# Antibody variants against a BrnT family toxin

Target, a BrnT family toxin from Sphaerochaeta (possibly a single domain): MYTWDPEKSKKNKKKHGFSFEDIADVFDDPNLLDWADWEHSTLEETRYQCIGRHGIYLVIMIAYTDRNGVIRIISAREASPREKKAYYEYEEKRR

Starting antibody Fv, numbered sequentially along its heavy (H:) and light (L:) chains: VH: EVQLVESGAEVVKPGASVKMSCKASGYTLTNDPMHWIKQTPGQGLEWIGAIDMVFDDKSYTQKFKVKATLTSDKSSSTAYMQLSSLTSEDSAVYFCAREDFEDPYLLIYWGQGTSVTVSS VL: DIVMTQSPASLTVSLGQRATISCRASKSLIYKGENYLHWYQQRPGQPPKLLIYLASNLESGVPARFNGSGSGTDFTLNIHPVEEEDAATYYCQHMDDDSGTFGSGTKLEIK

In silico complex, binder last:
Amino acid sequence: MYTWDPEKSKKNKKKHGFSFEDIADVFDDPNLLDWADWEHSTLEETRYQCIGRHGIYLVIMIAYTDRNGVIRIISAREASPREKKAYYEYEEKRR
Amino acid sequence: EVQLVESGAEVVKPGASVKMSCKASGYTLTNDPMHWIKQTPGQGLEWIGAIDMVFDDKSYTQKFKVKATLTSDKSSSTAYMQLSSLTSEDSAVYFCAREDFEDPYLLIYWGQGTSVTVSS
Amino acid sequence: DIVMTQSPASLTVSLGQRATISCRASKSLIYKGENYLHWYQQRPGQPPKLLIYLASNLESGVPARFNGSGSGTDFTLNIHPVEEEDAATYYCQHMDDDSGTFGSGTKLEIK
């Protein structure tokens, strides 16, 4: 299940070109890479980042939290060229 | 907010090595790349390289590929730079700087600098 | 190799006047429609601070008297009106996947 602040989703669309609704399917990418961000985590809420595909052409970076299986999206953007290259290399290794 | 705290000043002899550290605290993403910049009087700012802790990638300016070695410790949010075979040309202030998740390739957070003096 | 040339190397400006700093790149800094050129301020004894990103965008907390402009190979930082706290060295910078390049720097003094 996904949730987010509607105002943050609107700001994300203005800044990065898509709302959180537009890219929530990234979490269904079978090649999704994710990791914990302990510096931004609290005792009650662990922060994560991931990189994955949205459709054929887009690779998306997402900052999110997970609280009892509910994913809360904080920010999302298209992956940088550096990040895309790393994701594609990972995909190739899994072939 | 985000703070980068660098290790203290070093006075070293020619030919030695030095290892400095940069620790991130506050609201930073541990996986944002950490960059290193050299500043000398008269030459200004020189980018040394960067380390990406998520993908274990390192980038160096060609000039620094042999001189500098970048490493990191994700569990402590600490990046390290080792300089080898020191000469007087390596006397400088060395800054660490870090990107933010929202804006890749922008050096938003900066440490206070580590002064290295190579005395002959 | 990208060469970043700033001019002037130093300038002295009276309080309240305009300071104009130029940065010239040896090749176009445009990538996918954006100018990958940033401006930093470094006050004496302090680390650099990001002022302007992607040629013309003010970083959060930067006063509106700072203005970045230009495209391709030629870029300008304007400060108007100049205040005492603006005494610093200013650097342009280009960064991409393989490198970061700083300009030679421009020292601004207030008279």

All structures and binding effects described here were computed, and none was measured.

## H:F101D and H:E102Y

The variant combining H:F101D and H:E102Y, both in CDR-H3, scored far below its parent, the starting design, and was discarded. In the parent, H:Phe101 lay against the target's Gln49, Met61, Ile62, Ala63 and Ser75, with a backbone hydrogen bond to Arg77. H:Glu102 formed a salt bridge with Lys15 and hydrogen bonds with His16 and Ser75. The variant could not be placed reliably on the target. Burying aspartate against a largely nonpolar patch was probably costly, though either change could have contributed.

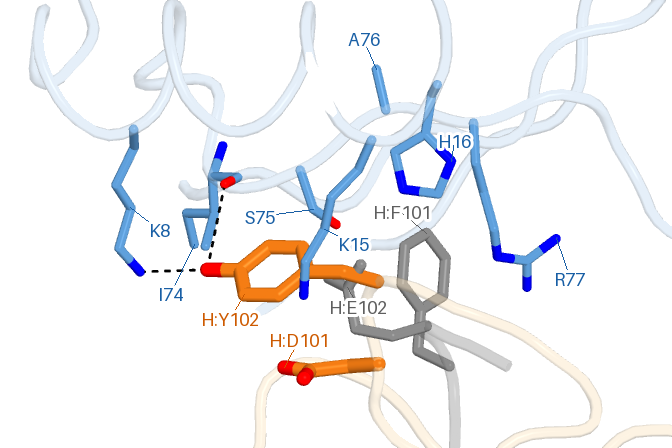
H:F101D and H:E102Y near target Lys15, His16, Ser75 and Arg77, with old side chains in gray, new ones in orange and target residues in blue. These views use one predicted model apiece and draw its polar contacts as dashes; the text goes by what most predictions agree on, which may be fewer bonds.

## H:D32Q and H:E102D

Together, H:D32Q and H:E102D were predicted to improve binding, and this variant became the parent. In CDR-H1, H:Asp32 had only grazed the target's Gln49, whereas the longer, neutral glutamine hydrogen-bonded to it. The shortened H:Asp102 kept the bond to Ser75 but gave up Lys15 and His16. The backbone of H:Gly26 also gained a hydrogen bond to His40. The new bonds may have outweighed the losses, but neither change was tested alone.

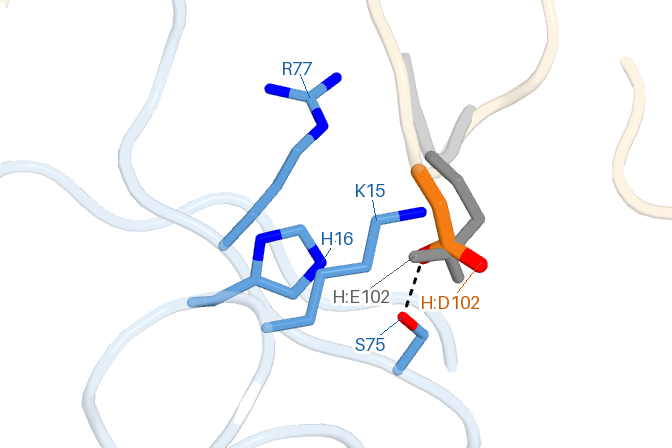
H:E102D with target Lys15, His16, Ser75 and Arg77.

## H:Y105W

H:Y105W, in CDR-H3, scored above the parent and was carried forward. The tyrosine had rested on the target's Ser80, while the tryptophan lay on Pro81, in the adjoining helix. A broad indole is a good partner for a proline ring, which may explain the gain. H:Phe55 and H:Asp57 also picked up contacts with Glu83 and Arg82, respectively, while H:Asn31 eased away from Trp35 and H:Pro104 from Ser80.

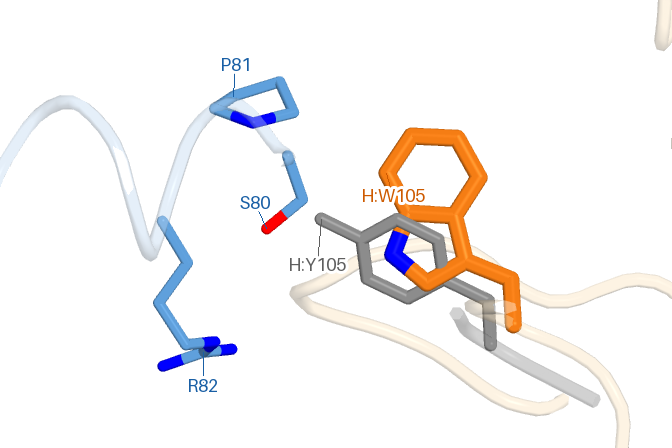
H:Y105W with target Ser80, Pro81 and Arg82.

## L:Y31A

Predicted binding was impaired by L:Y31A, so the tyrosine stayed. This CDR-L1 ring had also leaned on the target's Pro81, and alanine made no lasting contact. H:Trp105 gained a contact with Arg82 as H:Asp57 lost one. A methyl group was probably too small to help cover the proline or support the neighboring loop.

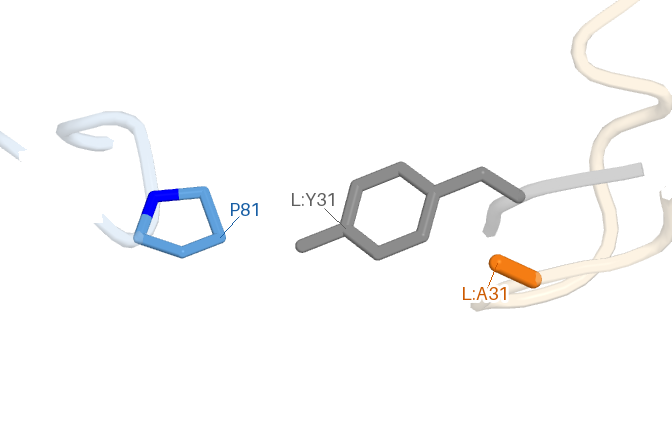
L:Y31A with target Pro81.

## H:F55L

With H:F55L, in CDR-H2, the variant scored level with the parent and was not adopted. Phenylalanine had touched the target's Trp35, Glu83 and Ala86, and leucine retained the last two. Hydrophobic bulk seemed sufficient here, even without a ring.

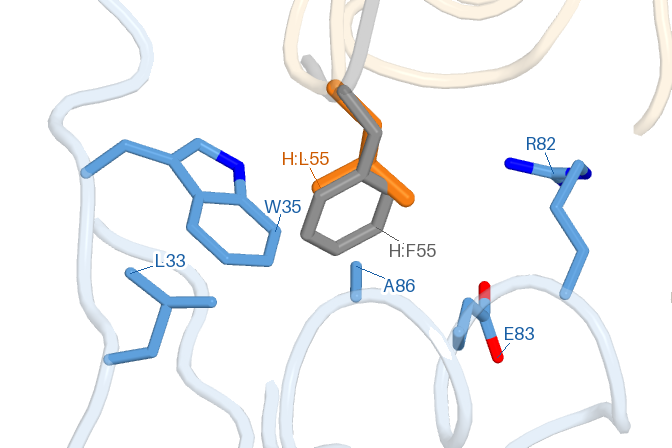
H:F55L with target Trp35, Glu83 and Ala86.

## H:Q32F

H:Q32F scored below the parent and was dropped. Phenylalanine still reached the target's Gln49, but could not hydrogen-bond to it as glutamine had. H:Thr28 gained packing and hydrogen bonds with Asp37, while H:Asp57 lost contact with Arg82 and H:Phe101 lost its packing against Arg77. The ring may have suited its polar partner poorly and disturbed the residues around it.

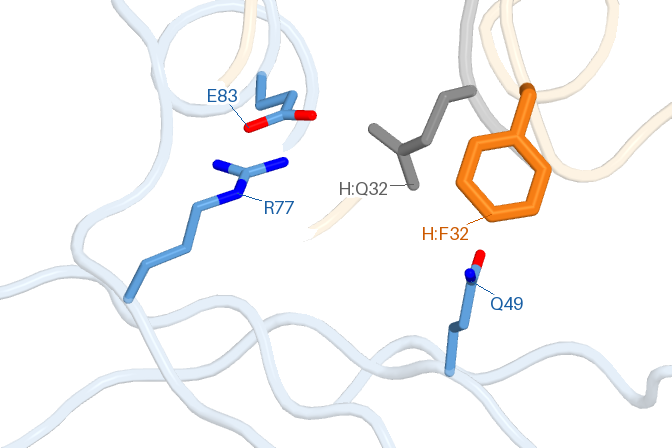
H:Q32F with target Gln49, Arg77 and Glu83.

## H:L29T and H:N31F

The CDR-H1 pair H:L29T and H:N31F was predicted to improve binding, and both changes passed into the next parent. Threonine gave up the contacts leucine had made with the target's Asp37 and Arg47. H:Asn31 had merely brushed Trp35, Ala36, Asp37 and Gln49, but phenylalanine settled against all four. Covering this strand surface with a ring was a plausible source of the gain, although the smaller residue at H:29 may have helped too.

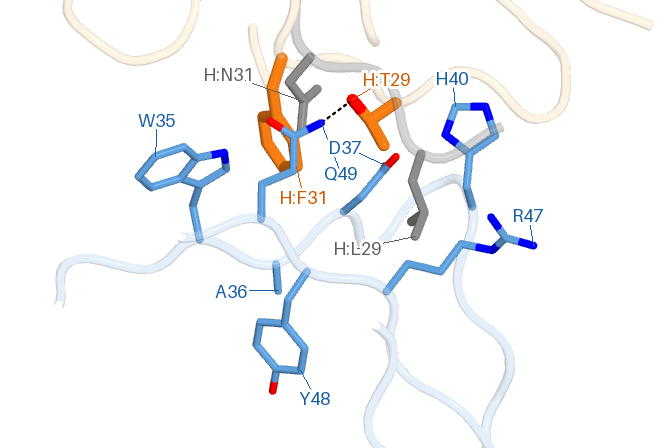
H:N31F and H:L29T with target Trp35, Ala36, Asp37, Arg47 and Gln49.

## H:F101I and L:Y31F

Combining H:F101I with L:Y31F put the score far below the parent's, and neither was kept. Isoleucine preserved the backbone bond to the target's Arg77 and touched Gln49 and Met61, but no longer packed against Ile62, Ala63, Ser75 or Arg77. L:Phe31 met Pro81 as tyrosine had. New contacts from H:Thr30 to His40 and H:Pro104 to Ser80 did not compensate. The pattern suggested that the branched isoleucine underfilled the site, though its effect was not isolated.

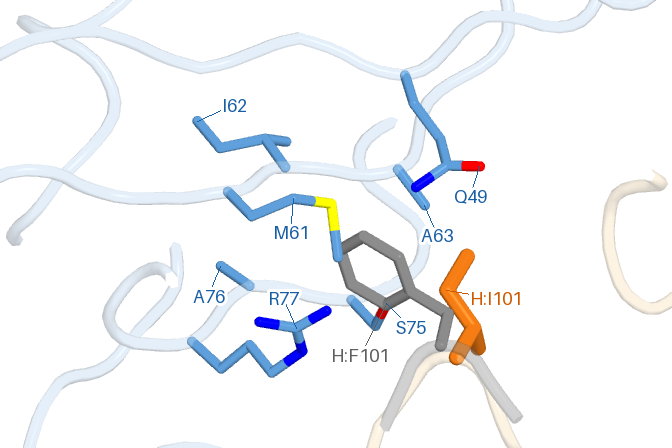
H:F101I with target Gln49, Met61, Ile62, Ala63, Ser75 and Arg77.

## H:M53P and H:F55L

H:M53P with H:F55L made no appreciable difference to predicted binding, and the parent stood. Neither methionine nor proline at H:53, in CDR-H2, engaged the target consistently. This time H:Leu55 kept all three of phenylalanine's partners, Trp35, Glu83 and Ala86, again suggesting that an aliphatic side chain could serve.

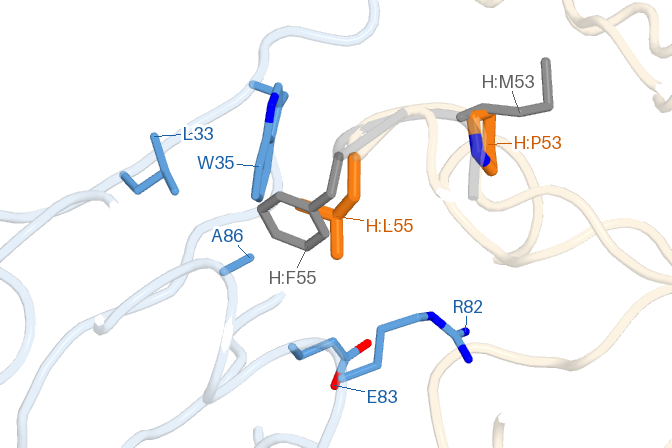
H:F55L and H:M53P with target Trp35, Glu83 and Ala86.

## H:T29S and H:F31Y

The variant carrying H:T29S and H:F31Y scored below the parent and was set aside. Serine hydrogen-bonded to the target's Gln49, where threonine had made no regular contact. Tyrosine stayed on Trp35, Ala36 and Asp37 and added a hydrogen bond to the Ala36 backbone, but lost Gln49. Polar groups must shed water to form such bonds, so the additions may not have repaid the lost packing. The two changes could not be judged separately.

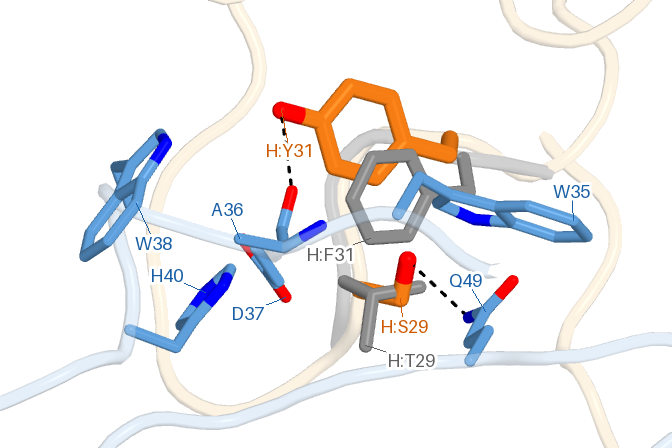
H:F31Y and H:T29S with target Trp35, Ala36, Asp37 and Gln49.

## H:E99S

Predicted binding was essentially unchanged by H:E99S, in CDR-H3, and it was not retained. H:Glu99 had formed a salt bridge with the target's Arg82 in the starting design, but had no stable partner in this parent, and serine found none either. The H:Gln32 bond to Gln49 and the L:Tyr31 contact with Pro81 both disappeared without evident cost, a caution against explaining an outcome by one contact.

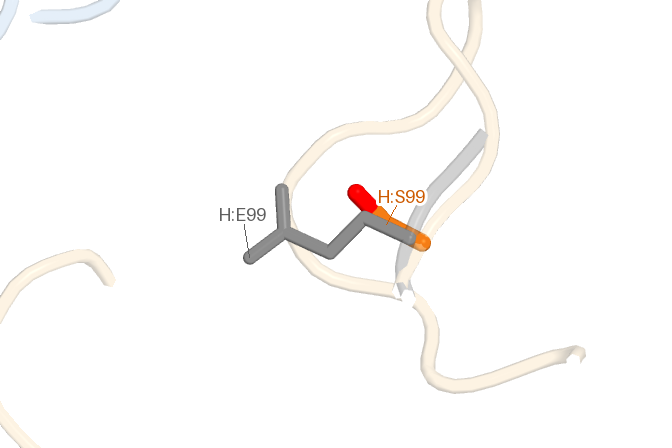
H:E99S, with no target residue close enough to be drawn.

## H:P33K

H:P33K, in CDR-H1, was predicted to impair binding and was rejected. Proline and lysine both only skimmed the target's Arg82. Elsewhere, H:Phe31 lost Asp37 and Gln49, the framework residue H:Lys23 lost its salt bridge to Glu39, and H:Asp52 came close to the similarly charged Glu83. H:Asp57 gained a salt bridge to Arg82 and H:Phe55 a contact with Ile51. Proline may have been holding the loop in shape, and a positive charge near Arg82 may have added to the cost.

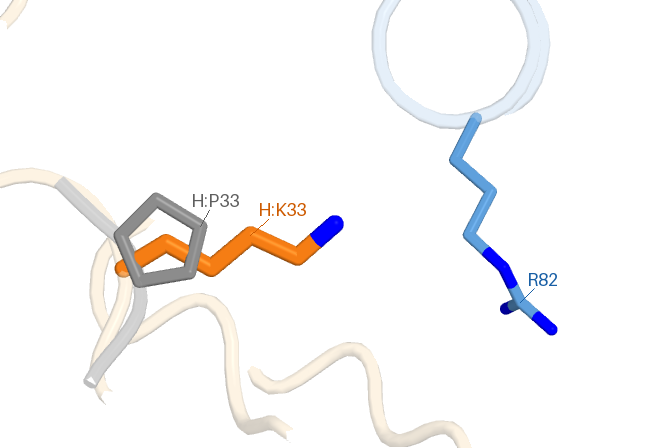
H:P33K with target Arg82.

## H:M53P

On its own, H:M53P scored about the same as the parent, which remained in place. Neither side chain had a persistent contact with the target, and the loop apparently accommodated proline's restricted backbone.

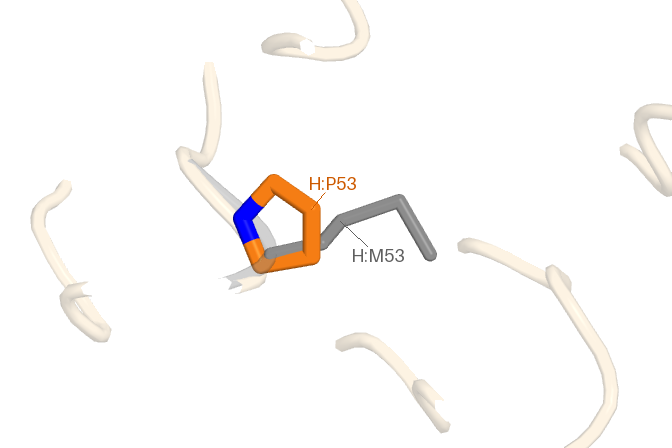
H:M53P, with no target residue near enough to be shown.

## H:F55L and H:E99S

Pairing H:F55L with H:E99S left the score little changed, and neither was taken forward. Leucine kept the target's Trp35, Glu83 and Ala86, and H:99 remained unengaged. H:Phe101 gained a contact with Ala76, while H:Asp102 and L:Asp97 gained hydrogen bonds to His16 and Ser80, respectively. H:Gln32 again lost its bond to Gln49, and L:Tyr31 its contact with Pro81. Two individually neutral changes thus stayed neutral together.

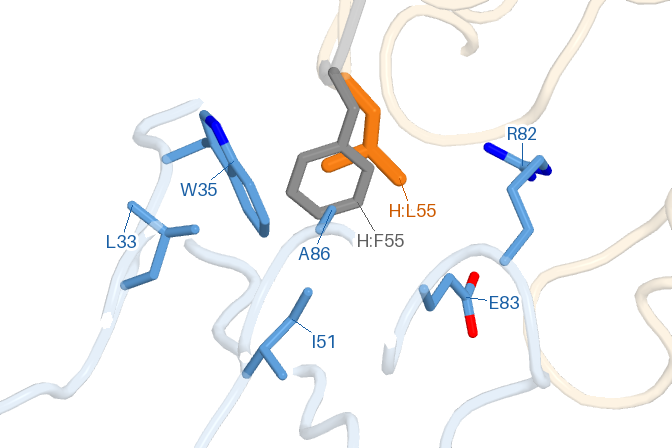
H:F55L with target Trp35, Glu83 and Ala86.

## H:G26K and H:T30Y

H:G26K and H:T30Y, both in CDR-H1, together scored below the parent and were discarded. The glycine backbone had hydrogen-bonded to the target's His40 and the threonine had sat against Asp37, but their replacements made only glancing contact. Also lost were the H:Lys23 salt bridge to Glu39, the H:Phe31 contact with Ala36 and the H:Gln32 bond to Gln49. One or both larger side chains may have kept the antibody from fitting closely against this target loop.

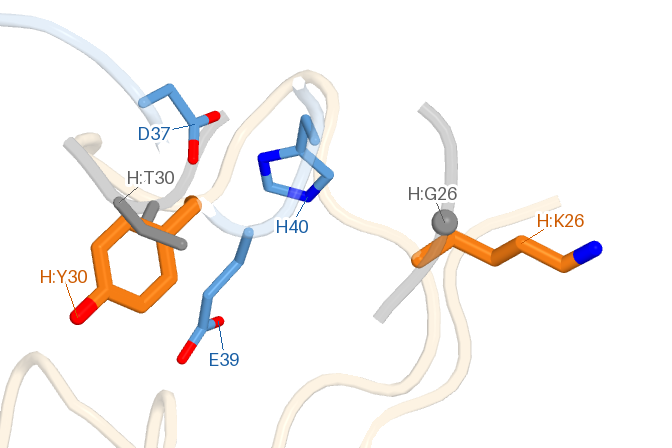
H:T30Y and H:G26K with target Asp37, Glu39 and His40.

## H:D52Y and H:K58D

No clear shift in predicted binding followed from H:D52Y and H:K58D, in CDR-H2, so the parent was kept. Tyrosine preserved aspartate's packing against the target's Arg82 but not its salt bridge. H:Asp58 just reached that arginine, which lysine had not engaged. Meanwhile H:Asp57 and L:Asp98 formed salt bridges with it, suggesting that nearby carboxylates could stand in for one another.

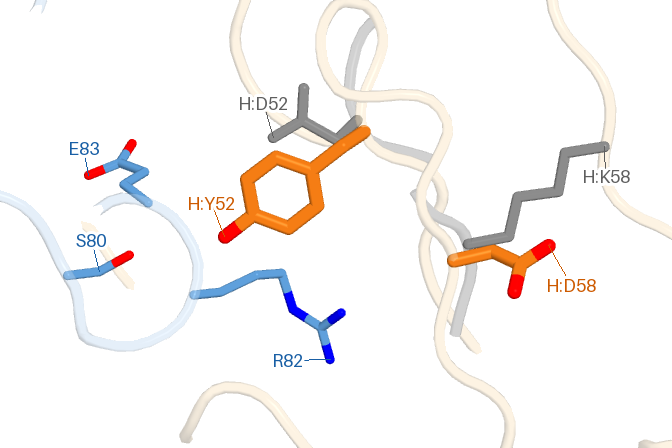
H:D52Y and H:K58D with target Ser80, Arg82 and Glu83.

## H:F101Q

H:F101Q was predicted to impair binding severely and was dropped. Glutamine held the backbone hydrogen bond to the target's Arg77 but lost all the packing phenylalanine had supplied. H:Asp102 gained a salt bridge to Lys15, while H:Lys23, H:Gln32 and H:Asp57 lost their links to Glu39, Gln49 and Arg82. As a lone change, this variant tied a large penalty directly to H:101, most likely because a flexible amide could not replace the buried ring.

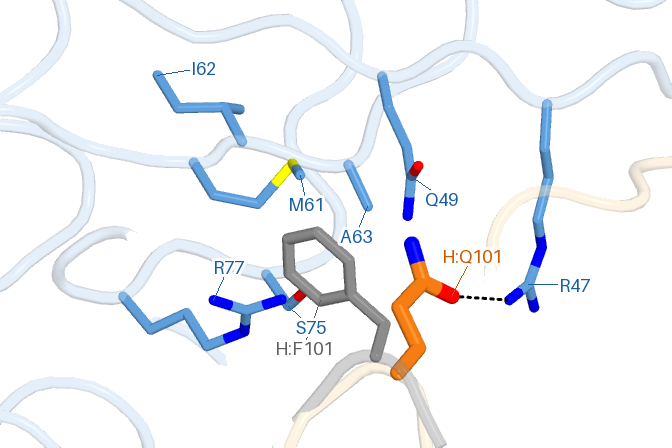
H:F101Q with target Gln49, Met61, Ile62, Ala63, Ser75 and Arg77.

## H:F31R and H:F101Y

With H:F31R and H:F101Y, the variant scored far below the parent and was not kept. One phenylalanine had covered the target's Trp35 to Asp37, and the other the site around Met61 and Ala63. No dependable bound structure emerged, so the new contacts were unknown. A charge on the first surface or a hydroxyl in the second could have been disruptive, but the pair did not reveal which.

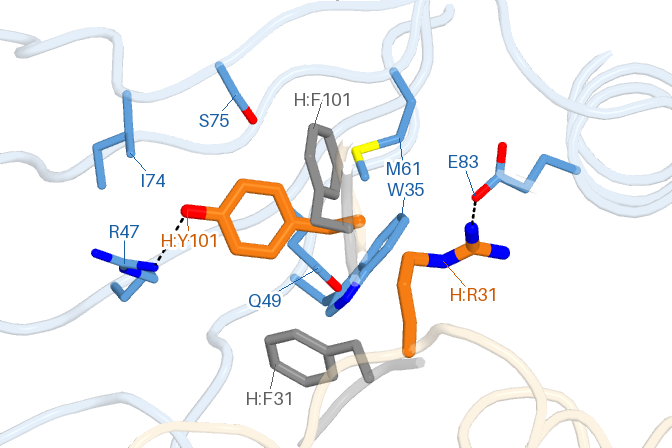
H:F101Y and H:F31R with target Trp35, Arg47, Gln49, Met61 and Ser75.

## The resulting design

The best design carried H:L29T, H:N31F, H:D32Q, H:E102D and H:Y105W. It scored far above the starting antibody, and its interface was predicted with confidence.

Final sequence: VH: EVQLVESGAEVVKPGASVKMSCKASGYTTTFQPMHWIKQTPGQGLEWIGAIDMVFDDKSYTQKFKVKATLTSDKSSSTAYMQLSSLTSEDSAVYFCAREDFDDPWLLIYWGQGTSVTVSS VL: DIVMTQSPASLTVSLGQRATISCRASKSLIYKGENYLHWYQQRPGQPPKLLIYLASNLESGVPARFNGSGSGTDFTLNIHPVEEEDAATYYCQHMDDDSGTFGSGTKLEIK

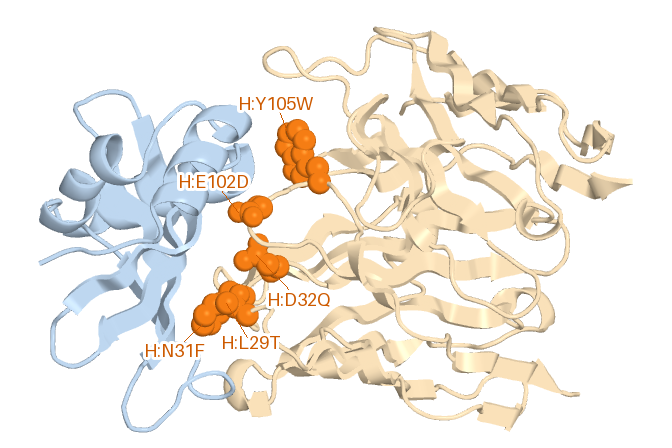
The whole final complex, with the target in pale blue, the antibody in pale orange and side chains that differ from the start as orange spheres.

## What this target wants from a binder

Above all, the predictions favored phenylalanine at H:101, against the target strands bearing Gln49, Met61, Ile62, Ala63, Ser75 and Arg77. Every variant that replaced it scored far lower, although only glutamine was tested alone. They also favored phenylalanine at H:31 over Trp35 to Asp37, accompanied by threonine at H:29, and two aromatic residues around Pro81, H:Trp105 and L:Tyr31. At H:55, either phenylalanine or leucine served.

Among polar positions, the preferred combination was a neutral amide at H:32 beside Gln49 and a short acid at H:102 beside Ser75. Acidic residues also met Lys15 (H:Asp103) and Arg82 (H:Asp52 and L:Asp97), though rearranging the charges around Arg82 brought no predicted gain. H:53 and H:99 tolerated the changes tried.

The predictions argued against a ring at H:32, lysine in place of H:Pro33, alanine at L:31, and enlarging H:Gly26 and H:Thr30 together. They also disfavored giving up close aromatic packing, even when new hydrogen bonds or salt bridges appeared in exchange.